Designing a minibinder against a cupin domain-containing protein, one round at a time

The target is a cupin domain-containing protein from Actinomycetes, and the sequence used here may be one domain of it. The binder is a minibinder of 69 residues, built from four helices.

Target sequence: MPGSVLRLSDSQSVEIRACTAEALELCSAWAPSGSPPPRHWHPRQSERFRVTGGELTVELDGARRVLTEGEEIDVPACTVHRMWNAGAVPATAAWTVRPPLRTTEMFRAVDAGLGPLRAVLLLARFRAEYRIGPVPRRRRTR

Starting design: QELDIEEILDVILEIDSDSAYEAFAREIVEHFSPGLLERFRRALRRHARTNKDARRFLEFFEEAYDRAR

Co-folded model of the target and the binder:
Amino acid sequence: MPGSVLRLSDSQSVEIRACTAEALELCSAWAPSGSPPPRHWHPRQSERFRVTGGELTVELDGARRVLTEGEEIDVPACTVHRMWNAGAVPATAAWTVRPPLRTTEMFRAVDAGLGPLRAVLLLARFRAEYRIGPVPRRRRTR
Amino acid sequence: QELDIEEILDVILEIDSDSAYEAFAREIVEHFSPGLLERFRRALRRHARTNKDARRFLEFFEEAYDRAR
Repeated sequence: MPGSVLRLSDSQSVEIRACTAEALELCSAWAPSGSPPPRHWHPRQSERFRVTGGELTVELDGARRVLTEGEEIDVPACTVHRMWNAGAVPATAAWTVRPPLRTTEMFRAVDAGLGPLRAVLLLARFRAEYRIGPVPRRRRTR
Repeated sequence: QELDIEEILDVILEIDSDSAYEAFAREIVEHFSPGLLERFRRALRRHARTNKDARRFLEFFEEAYDRAR
């Protein structure tokens, strides 16, 4: 639902801006002084981020960058990545997910609360959207 | 909600951490119904025959399973 704010972790929240058949548009916010989250990848979705405030640390296939306002990064499908705000002020970004699949449903499930077992169950349920661990050999050439 | 034991096990083994294995074993034994727990135990034992990560997780799982009895 547009306008919904969802907590993804202690340090990251998102607002759903729009969702069409082709794309999910979000505004993401990261609290300052964050630590690197676990690495992950998306089997069938690409992402684009554009920093709109503060600084965002991005690790993409092990290569680390700091993005500032106006800078963008594309994350293709099957690309291991993570993002966080290591800086002293809040960070924000416009975020597009293509195609949306069940990503809004996943975010709502995460917002409802996590514990160790529930986290495993959600990872199993949403394996089409969100994976941890290494990318299988056949997917890496895409 | 319908649970897919094979998917759950795949997720656990992808994390591949002893401290995570211990926590998952404890949580599973505590929260799975008896029938689901036995199905999970059988699947884990089957995987452990050929998968070293599954054998490692099984060690933690059996300890938690035995403690709960």

The structures and the outcomes are computed, not measured: each effect comes from comparing how a structure prediction model scores the interfaces, so whether any of these designs really binds is unknown.

In its predicted pose, the starting design lays its first two helices against a helical stretch of the target running from Pro116 to Arg127, with the loop residues Arg131 and Ile132 at one edge. On the binder's helix 1, Ile8 meets target Leu121, Ile12 meets Val120, and Val11 sits among Val120, Leu123, Ala124 and Arg127. Glu7 lies against Ala124 and Arg127, Glu14 forms salt bridges with Arg127 and Arg131, and Ile15 reaches Ile132. On helix 2, Phe24 covers Pro116 and Val120, while Glu27 and His31 touch Leu117, joined there by Phe32 from the loop that follows. The surface is therefore mostly greasy, with positive charge toward one end.

Each round makes one or two swaps in the baseline, meaning the best design so far. A swap is carried forward only if the new design is predicted to be an improvement.

1. Problem: The first round puts tryptophan in place of Gln1, in the loop at the start of the chain, and isoleucine in place of His31, on helix 2. Do two greasier side chains help on a largely greasy surface?
Solution: The double swap is predicted to bind worse, and the baseline stays as it is. Beforehand, Gln1 only grazes target Arg125, and His31 rests on Leu117. Afterward the prediction no longer settles on one way of docking, so there are no new contacts to read. The contacts cannot say which swap is to blame.

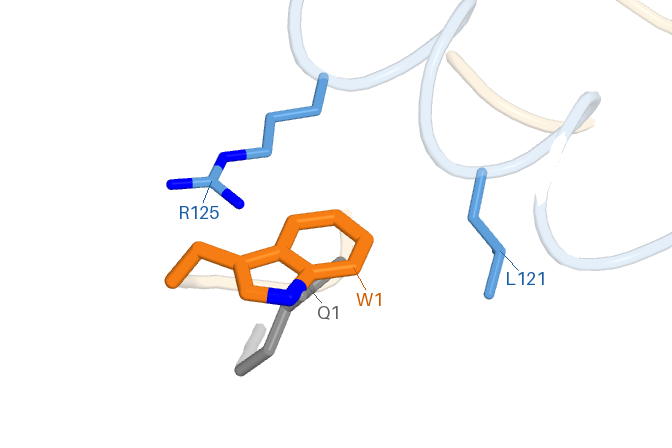
Tryptophan in place of binder Gln1, near target residues Leu121 and Arg125, with the old side chain in gray, the new one in orange and the target's residues in blue. Here and below, any dashes link polar atoms that lie close in one sampled model; only those that persist from model to model count as bonds in the text.

2. Problem: Methionine now takes the place of Ile15, on helix 1, and aspartate the place of Glu27, on helix 2. Both new side chains resemble the old ones in character. Is that resemblance enough?
Solution: It is not: this version underperforms the baseline in silico, and neither swap is kept. In the baseline, Ile15 touches target Ile132 and Glu27 lies along Leu117. With both changed, the predicted docking again becomes uncertain. Aspartate is shorter than glutamate, which may cost it reach, but the two swaps are not separated here.

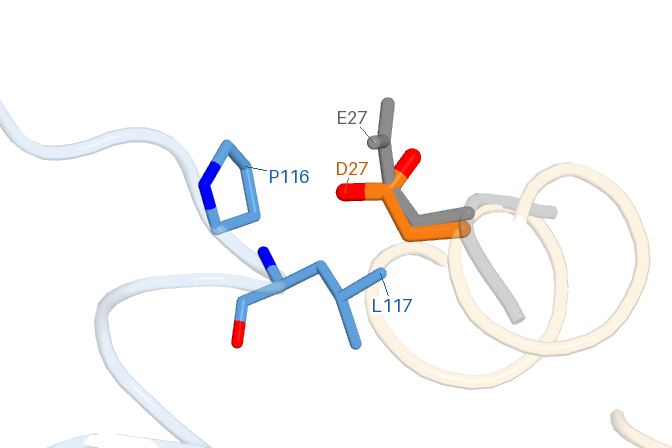
Aspartate in place of binder Glu27, with target residues Pro116 and Leu117.

3. Problem: Glutamine replaces Glu27 by itself, keeping the length of the side chain but removing its negative charge. Does the charge matter at this spot?
Solution: The design is predicted to bind about as well as the baseline, which therefore stands. Glu27 rests on target Leu117, and Gln27 keeps only a lighter touch on it. Since leucine is uncharged, the lost charge probably has little to act on here.

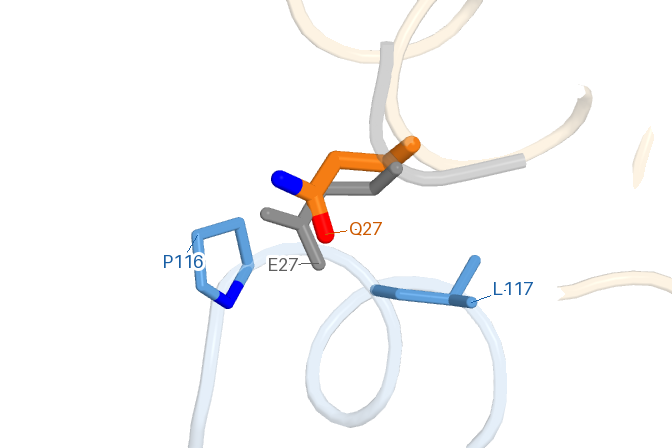
Glutamine in place of binder Glu27, with target residues Pro116 and Leu117.

4. Problem: This round trims helix 1 and recharges helix 2, with alanine in place of Glu7 and lysine in place of His31. What happens when one side chain shrinks and the other gains a positive charge?
Solution: The pair is predicted to bind far better, and both swaps enter the baseline. Yet the contacts hardly foretell it. Glu7 touches target Ala124 and Arg127, while Ala7 keeps only Ala124; Lys31 stays on Leu117, just as His31 did. Nothing in that list explains so large a gain, and the credit cannot be divided between the two.

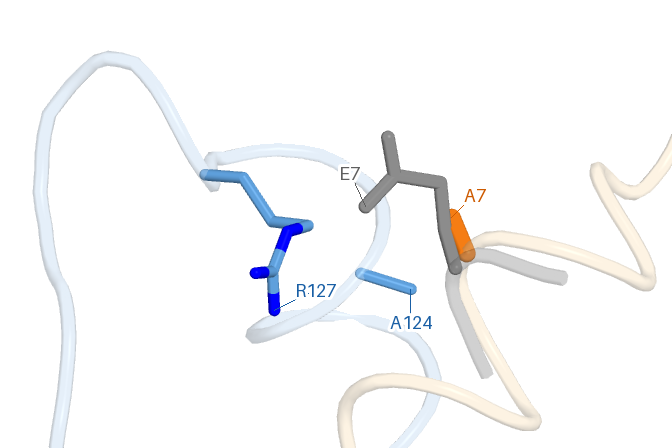
Alanine in place of binder Glu7, with target residues Ala124 and Arg127.

5. Problem: Lysine goes in place of His47, on helix 3. What should a change on this helix do?
Solution: Almost nothing, it appears: the swap is predicted to bind neither better nor worse, and the baseline is unchanged. Neither His47 nor Lys47 has a lasting contact with the target, which fits the flat result.

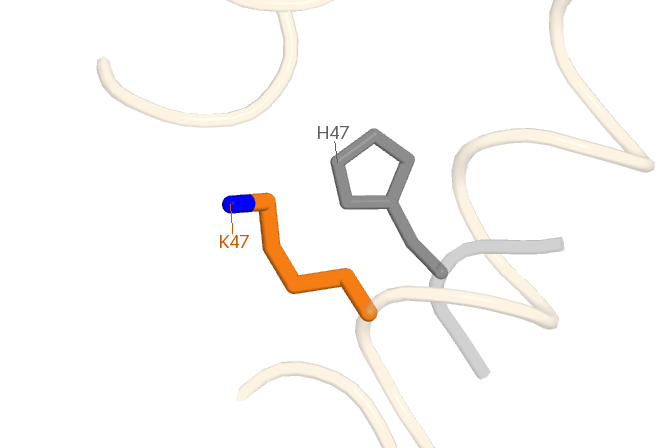
Lysine in place of binder His47, with no target residue close enough to be drawn.

6. Problem: Leucine takes the place of Phe24, on helix 2. The side chain stays greasy but loses its aromatic ring and some bulk. Is the smaller one a loss?
Solution: On the contrary, the new design outperforms the baseline in silico and replaces it. Phe24 covers target Pro116 and Val120; Leu24 holds both and adds Leu117, which the binder's Ile28 now reaches as well. Ile15 lets go of Ile132 in exchange. A likely reading is that the more compact leucine suits this greasy patch better.

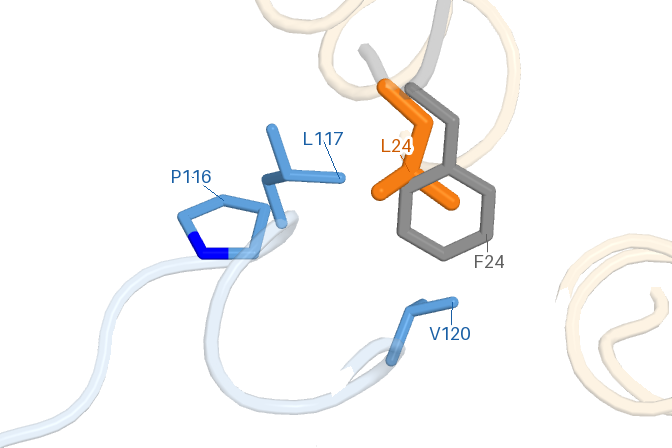
Leucine in place of binder Phe24, with target residues Pro116, Leu117 and Val120.

7. Problem: On helix 1, isoleucine replaces Val11, adding a single carbon to a greasy side chain. Can so small an addition matter?
Solution: It can, since this variant is predicted to bind more weakly, and valine stays in the baseline. Val11 touches target Val120, Leu123, Ala124 and Arg127; Ile11 keeps the first three but loses Arg127. Nearby, Glu14 gives up both its salt bridge with Arg127 and its contact with Ile132. The extra bulk perhaps disturbs a tightly filled spot.

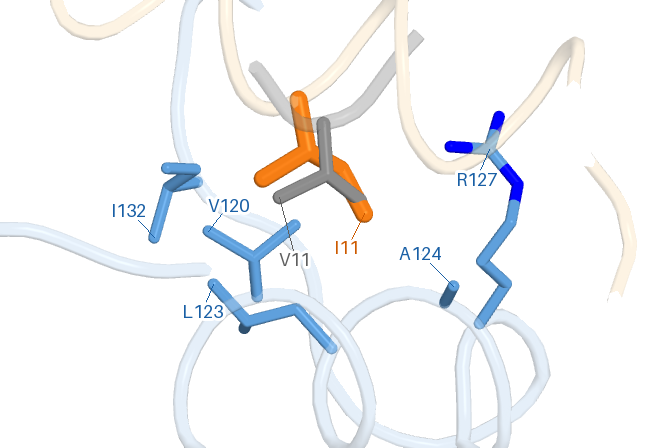
Isoleucine in place of binder Val11, with target residues Val120, Leu123, Ala124, Arg127 and Ile132.

8. Problem: Glutamine in place of Glu27 returns, this time in a baseline that carries Ala7, Leu24 and Lys31. Does the changed background alter the answer?
Solution: No clear change is predicted, and Glu27 remains. In this baseline the glutamate's side chain hydrogen-bonds to the backbone of target Leu117 and also rests on that residue. Gln27 does the same and touches Pro116 too. Both side chains are polar and of similar size, which probably makes them interchangeable here.

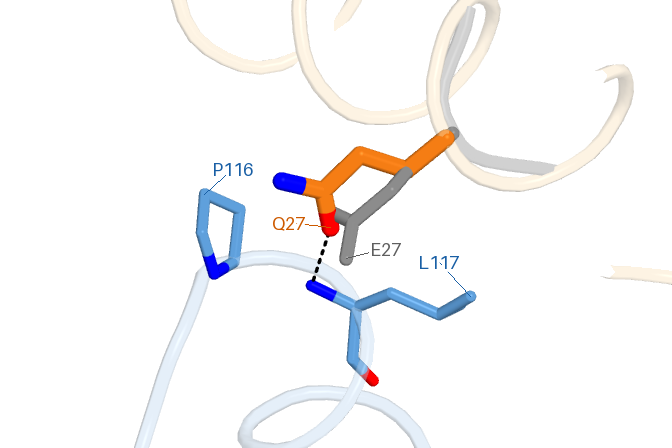
Glutamine in place of binder Glu27 in the updated design, with target residues Pro116 and Leu117.

9. Problem: Aspartate stands in for Leu36, on helix 3, trading a greasy side chain for a charged one. How much does that cost?
Solution: Nothing noticeable: the design is predicted to bind on a par with the baseline, which is kept. Neither Leu36 nor Asp36 makes a steady contact with the target, so even a drastic change of character has little at the interface to affect.

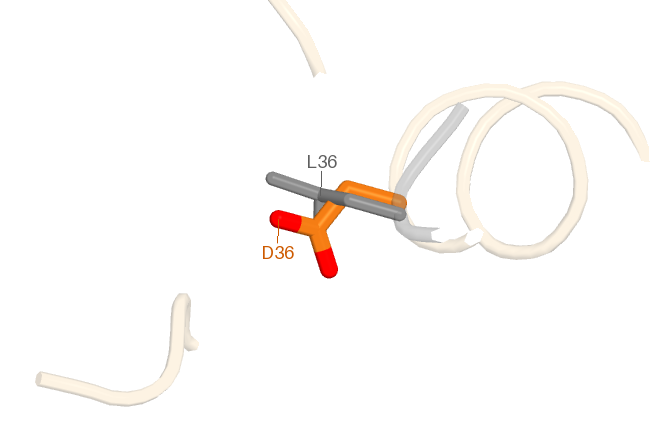
Aspartate in place of binder Leu36, with no target residue close enough to be drawn.

10. Problem: Two familiar swaps are combined, isoleucine in place of Val11 and glutamine in place of Glu27. Does the pair differ from its parts?
Solution: Together they are predicted to bind worse than the baseline, so neither is adopted. Ile11 again loses target Arg127, and Glu14 again loses its salt bridge with that residue, although Ile8 picks up Val120. Gln27 keeps its hydrogen bond to the backbone of Leu117. Because glutamine alone is neutral and isoleucine alone is harmful, the isoleucine is the probable cause.

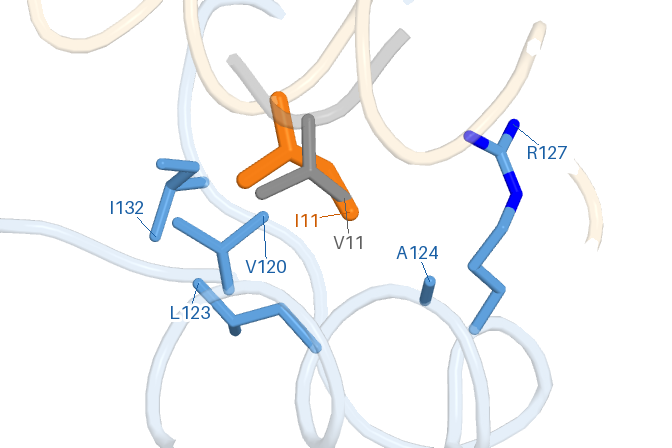
Isoleucine in place of binder Val11, from the double swap, with target residues Val120, Leu123, Ala124, Arg127 and Ile132.

11. Problem: Glutamine in place of Glu27 now comes with arginine in place of Glu22, also on helix 2. Does reversing the charge at position 22 show up?
Solution: It doesn't: the computed binding is about level with the baseline, and nothing is carried forward. Neither Glu22 nor Arg22 has a steady partner on the target. Gln27 repeats its earlier behavior, touching Pro116 and Leu117 and keeping the hydrogen bond to the backbone of Leu117.

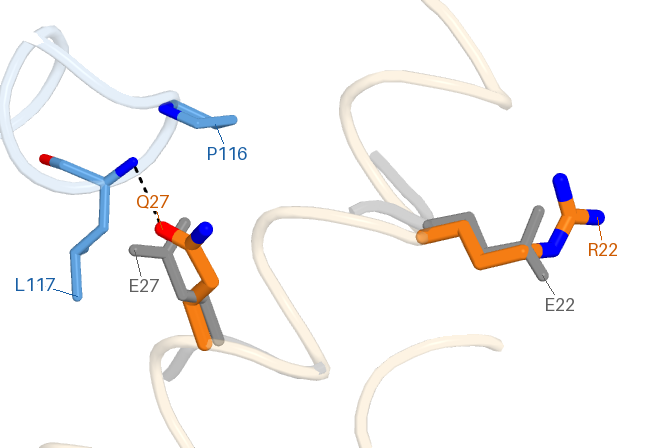
Glutamine in place of binder Glu27 and arginine in place of Glu22, with target residues Pro116 and Leu117.

12. Problem: Tryptophan replaces Glu14, on helix 1, exchanging a negative charge for a large aromatic surface. Is that a fair trade?
Solution: The tryptophan version is predicted to bind more weakly, and Glu14 stays. The glutamate pairs with target Arg127 in a salt bridge and touches Ile132. Trp14 spreads over Ile132, Gly133 and Pro134 but has no charge to offer the arginine. The binder's Asp10 takes up a salt bridge with Arg127 and Ala7 touches it, though this evidently does not make up the difference.

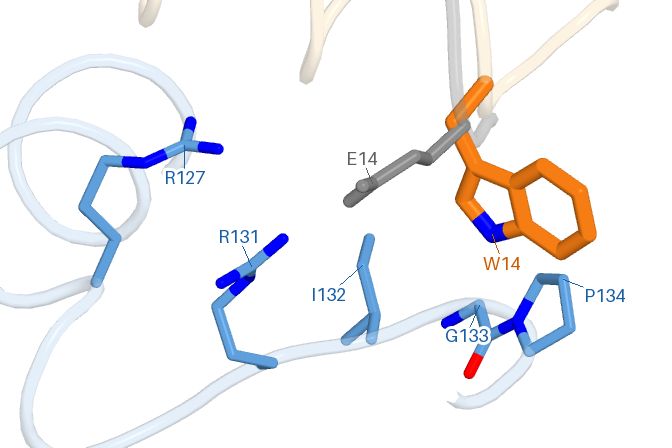
Tryptophan in place of binder Glu14, with target residues Arg127, Arg131, Ile132, Gly133 and Pro134.

13. Problem: Methionine takes the place of Glu14, while tyrosine takes the place of Leu24 on helix 2. What becomes of the interface when both positions change?
Solution: This design underperforms the baseline in silico, and both swaps are dropped. Met14 still touches target Ile132, but the salt bridge with Arg127 is gone, as an uncharged side chain would lead one to expect. Tyr24 keeps Pro116 and Val120 and loses Leu117, while Glu27 gains Pro116. How much each swap contributes is left open.

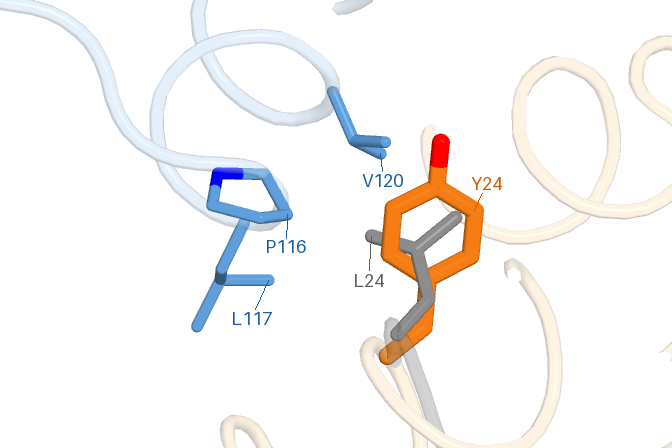
Tyrosine in place of binder Leu24, with target residues Pro116, Leu117 and Val120.

14. Problem: Arginine goes in place of Glu63, on helix 4, turning a negative charge positive. Does the target respond?
Solution: Not visibly: predicted binding is much the same, and the baseline holds. Neither the glutamate nor the arginine has a steady contact with the target, in keeping with the absence of an effect.

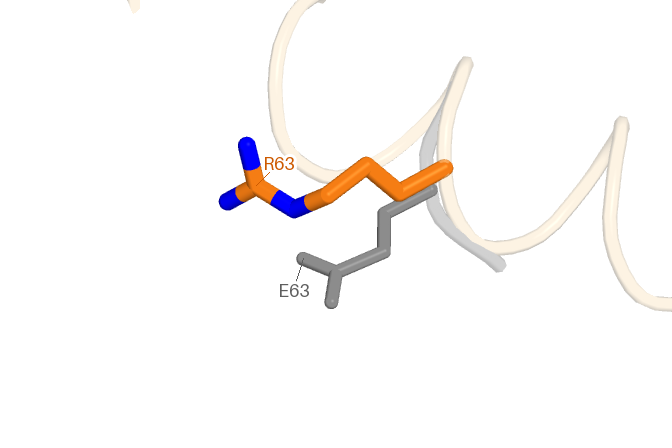
Arginine in place of binder Glu63, with no target residue close enough to be drawn.

15. Problem: Arginine replaces Glu27, on helix 2, and histidine replaces Phe32, in the loop just after it. Can this corner absorb both changes?
Solution: The double swap is predicted to bind far worse, and the baseline is retained. Arg27 touches only target Pro116, losing Leu117 and the hydrogen bond to its backbone. His32 stays on Leu117 and gains a hydrogen bond to that backbone, but Leu24 lets go of Leu117. Arginine's larger, positively charged side chain may suit the spot poorly, though histidine's share is unknown.

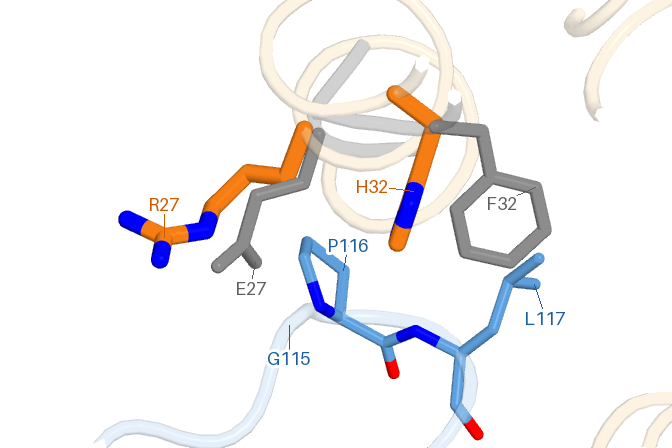
Arginine in place of binder Glu27 and histidine in place of Phe32, with target residues Gly115, Pro116 and Leu117 and the old binder laid onto the new pose.

16. Problem: Aspartate takes the place of Ser19, on helix 2, and isoleucine the place of Phe60, on helix 4. Do these two matter to the target?
Solution: The design is predicted to bind about equally well, so the baseline goes on unchanged. None of the four side chains, old or new, makes a steady contact with the target, which agrees with the result.

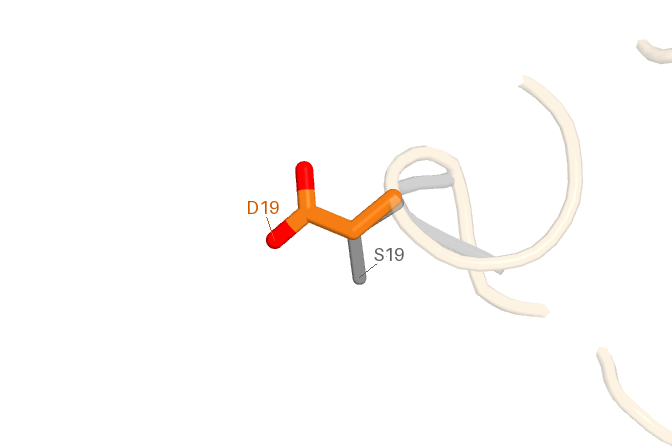
Aspartate in place of binder Ser19, with no target residue close enough to be drawn.

17. Problem: Isoleucine replaces Ala23, on helix 2, and leucine replaces Phe57, on helix 4. What might a bulkier side chain on one helix and a slimmer one on the other achieve?
Solution: The pair is predicted to bind more tightly, and both swaps join the baseline. Ala23 already touches target Pro116; Ile23 does too, and Glu27 now reaches that proline as well. Position 57 has no steady contact before or after. The larger greasy side chain may cover the proline better, but the leucine's part is not isolated.

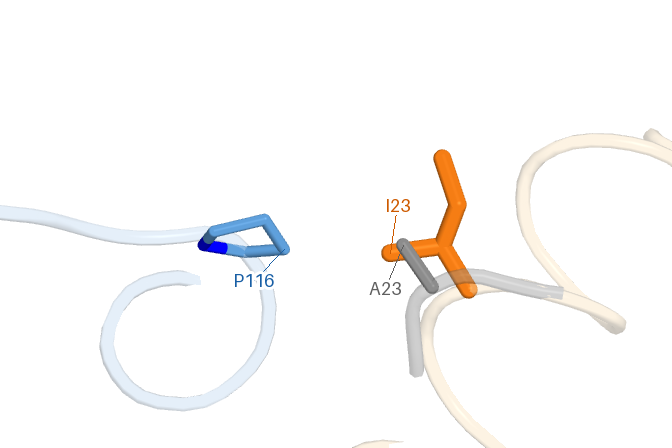
Isoleucine in place of binder Ala23, with target residue Pro116.

This last baseline is the best design overall, and it is predicted to bind far better than the starting one. It carries Ala7, Ile23, Leu24, Lys31 and Leu57, and its docking is predicted with confidence.

Final design: QELDIEAILDVILEIDSDSAYEILAREIVEKFSPGLLERFRRALRRHARTNKDARRLLEFFEEAYDRAR

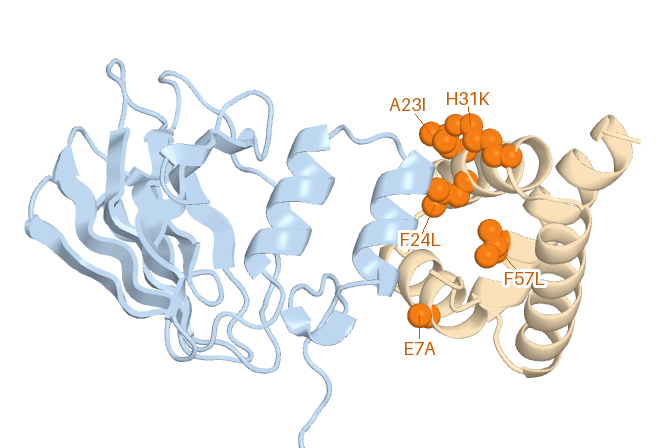
The whole final complex, with the target in pale blue, the binder in pale orange and the side chains that differ from the start as orange spheres.

What does this target want from a binder? The predictions favor two neighboring helices with compact, greasy side chains facing Pro116, Leu117, Val120, Leu121, Leu123 and Ala124. Position 24 gives the clearest lesson, as leucine alone improves on phenylalanine. Position 11 favors valine, with isoleucine doing worse both alone and beside Gln27. Ile8, Ile12 and Ile28 also line this surface, but no swap tests them.

Near the target's Arg127 and Arg131, a negative charge is favored. Glu14 forms salt bridges with both in the final design; tryptophan there does worse, and methionine does worse alongside Tyr24. Position 27 favors a polar side chain of glutamate's length, and glutamine serves about equally well. Aspartate and arginine there appear only in losing pairs, so caution is wiser than a firm rule.

Other lessons stay shared. Ala7 and Lys31 bring a large predicted gain together, as Ile23 and Leu57 bring a plain one. Phe32, on Leu117, is best left alone, though its only replacement came with Arg27. Positions 36, 47 and 63, away from the target, tolerate the single swaps tried, and 19, 22 and 60 show no cost in pairs. What to avoid, then, is added bulk at position 11, loss of the charge at position 14, and the assumption that a bigger greasy side chain always helps.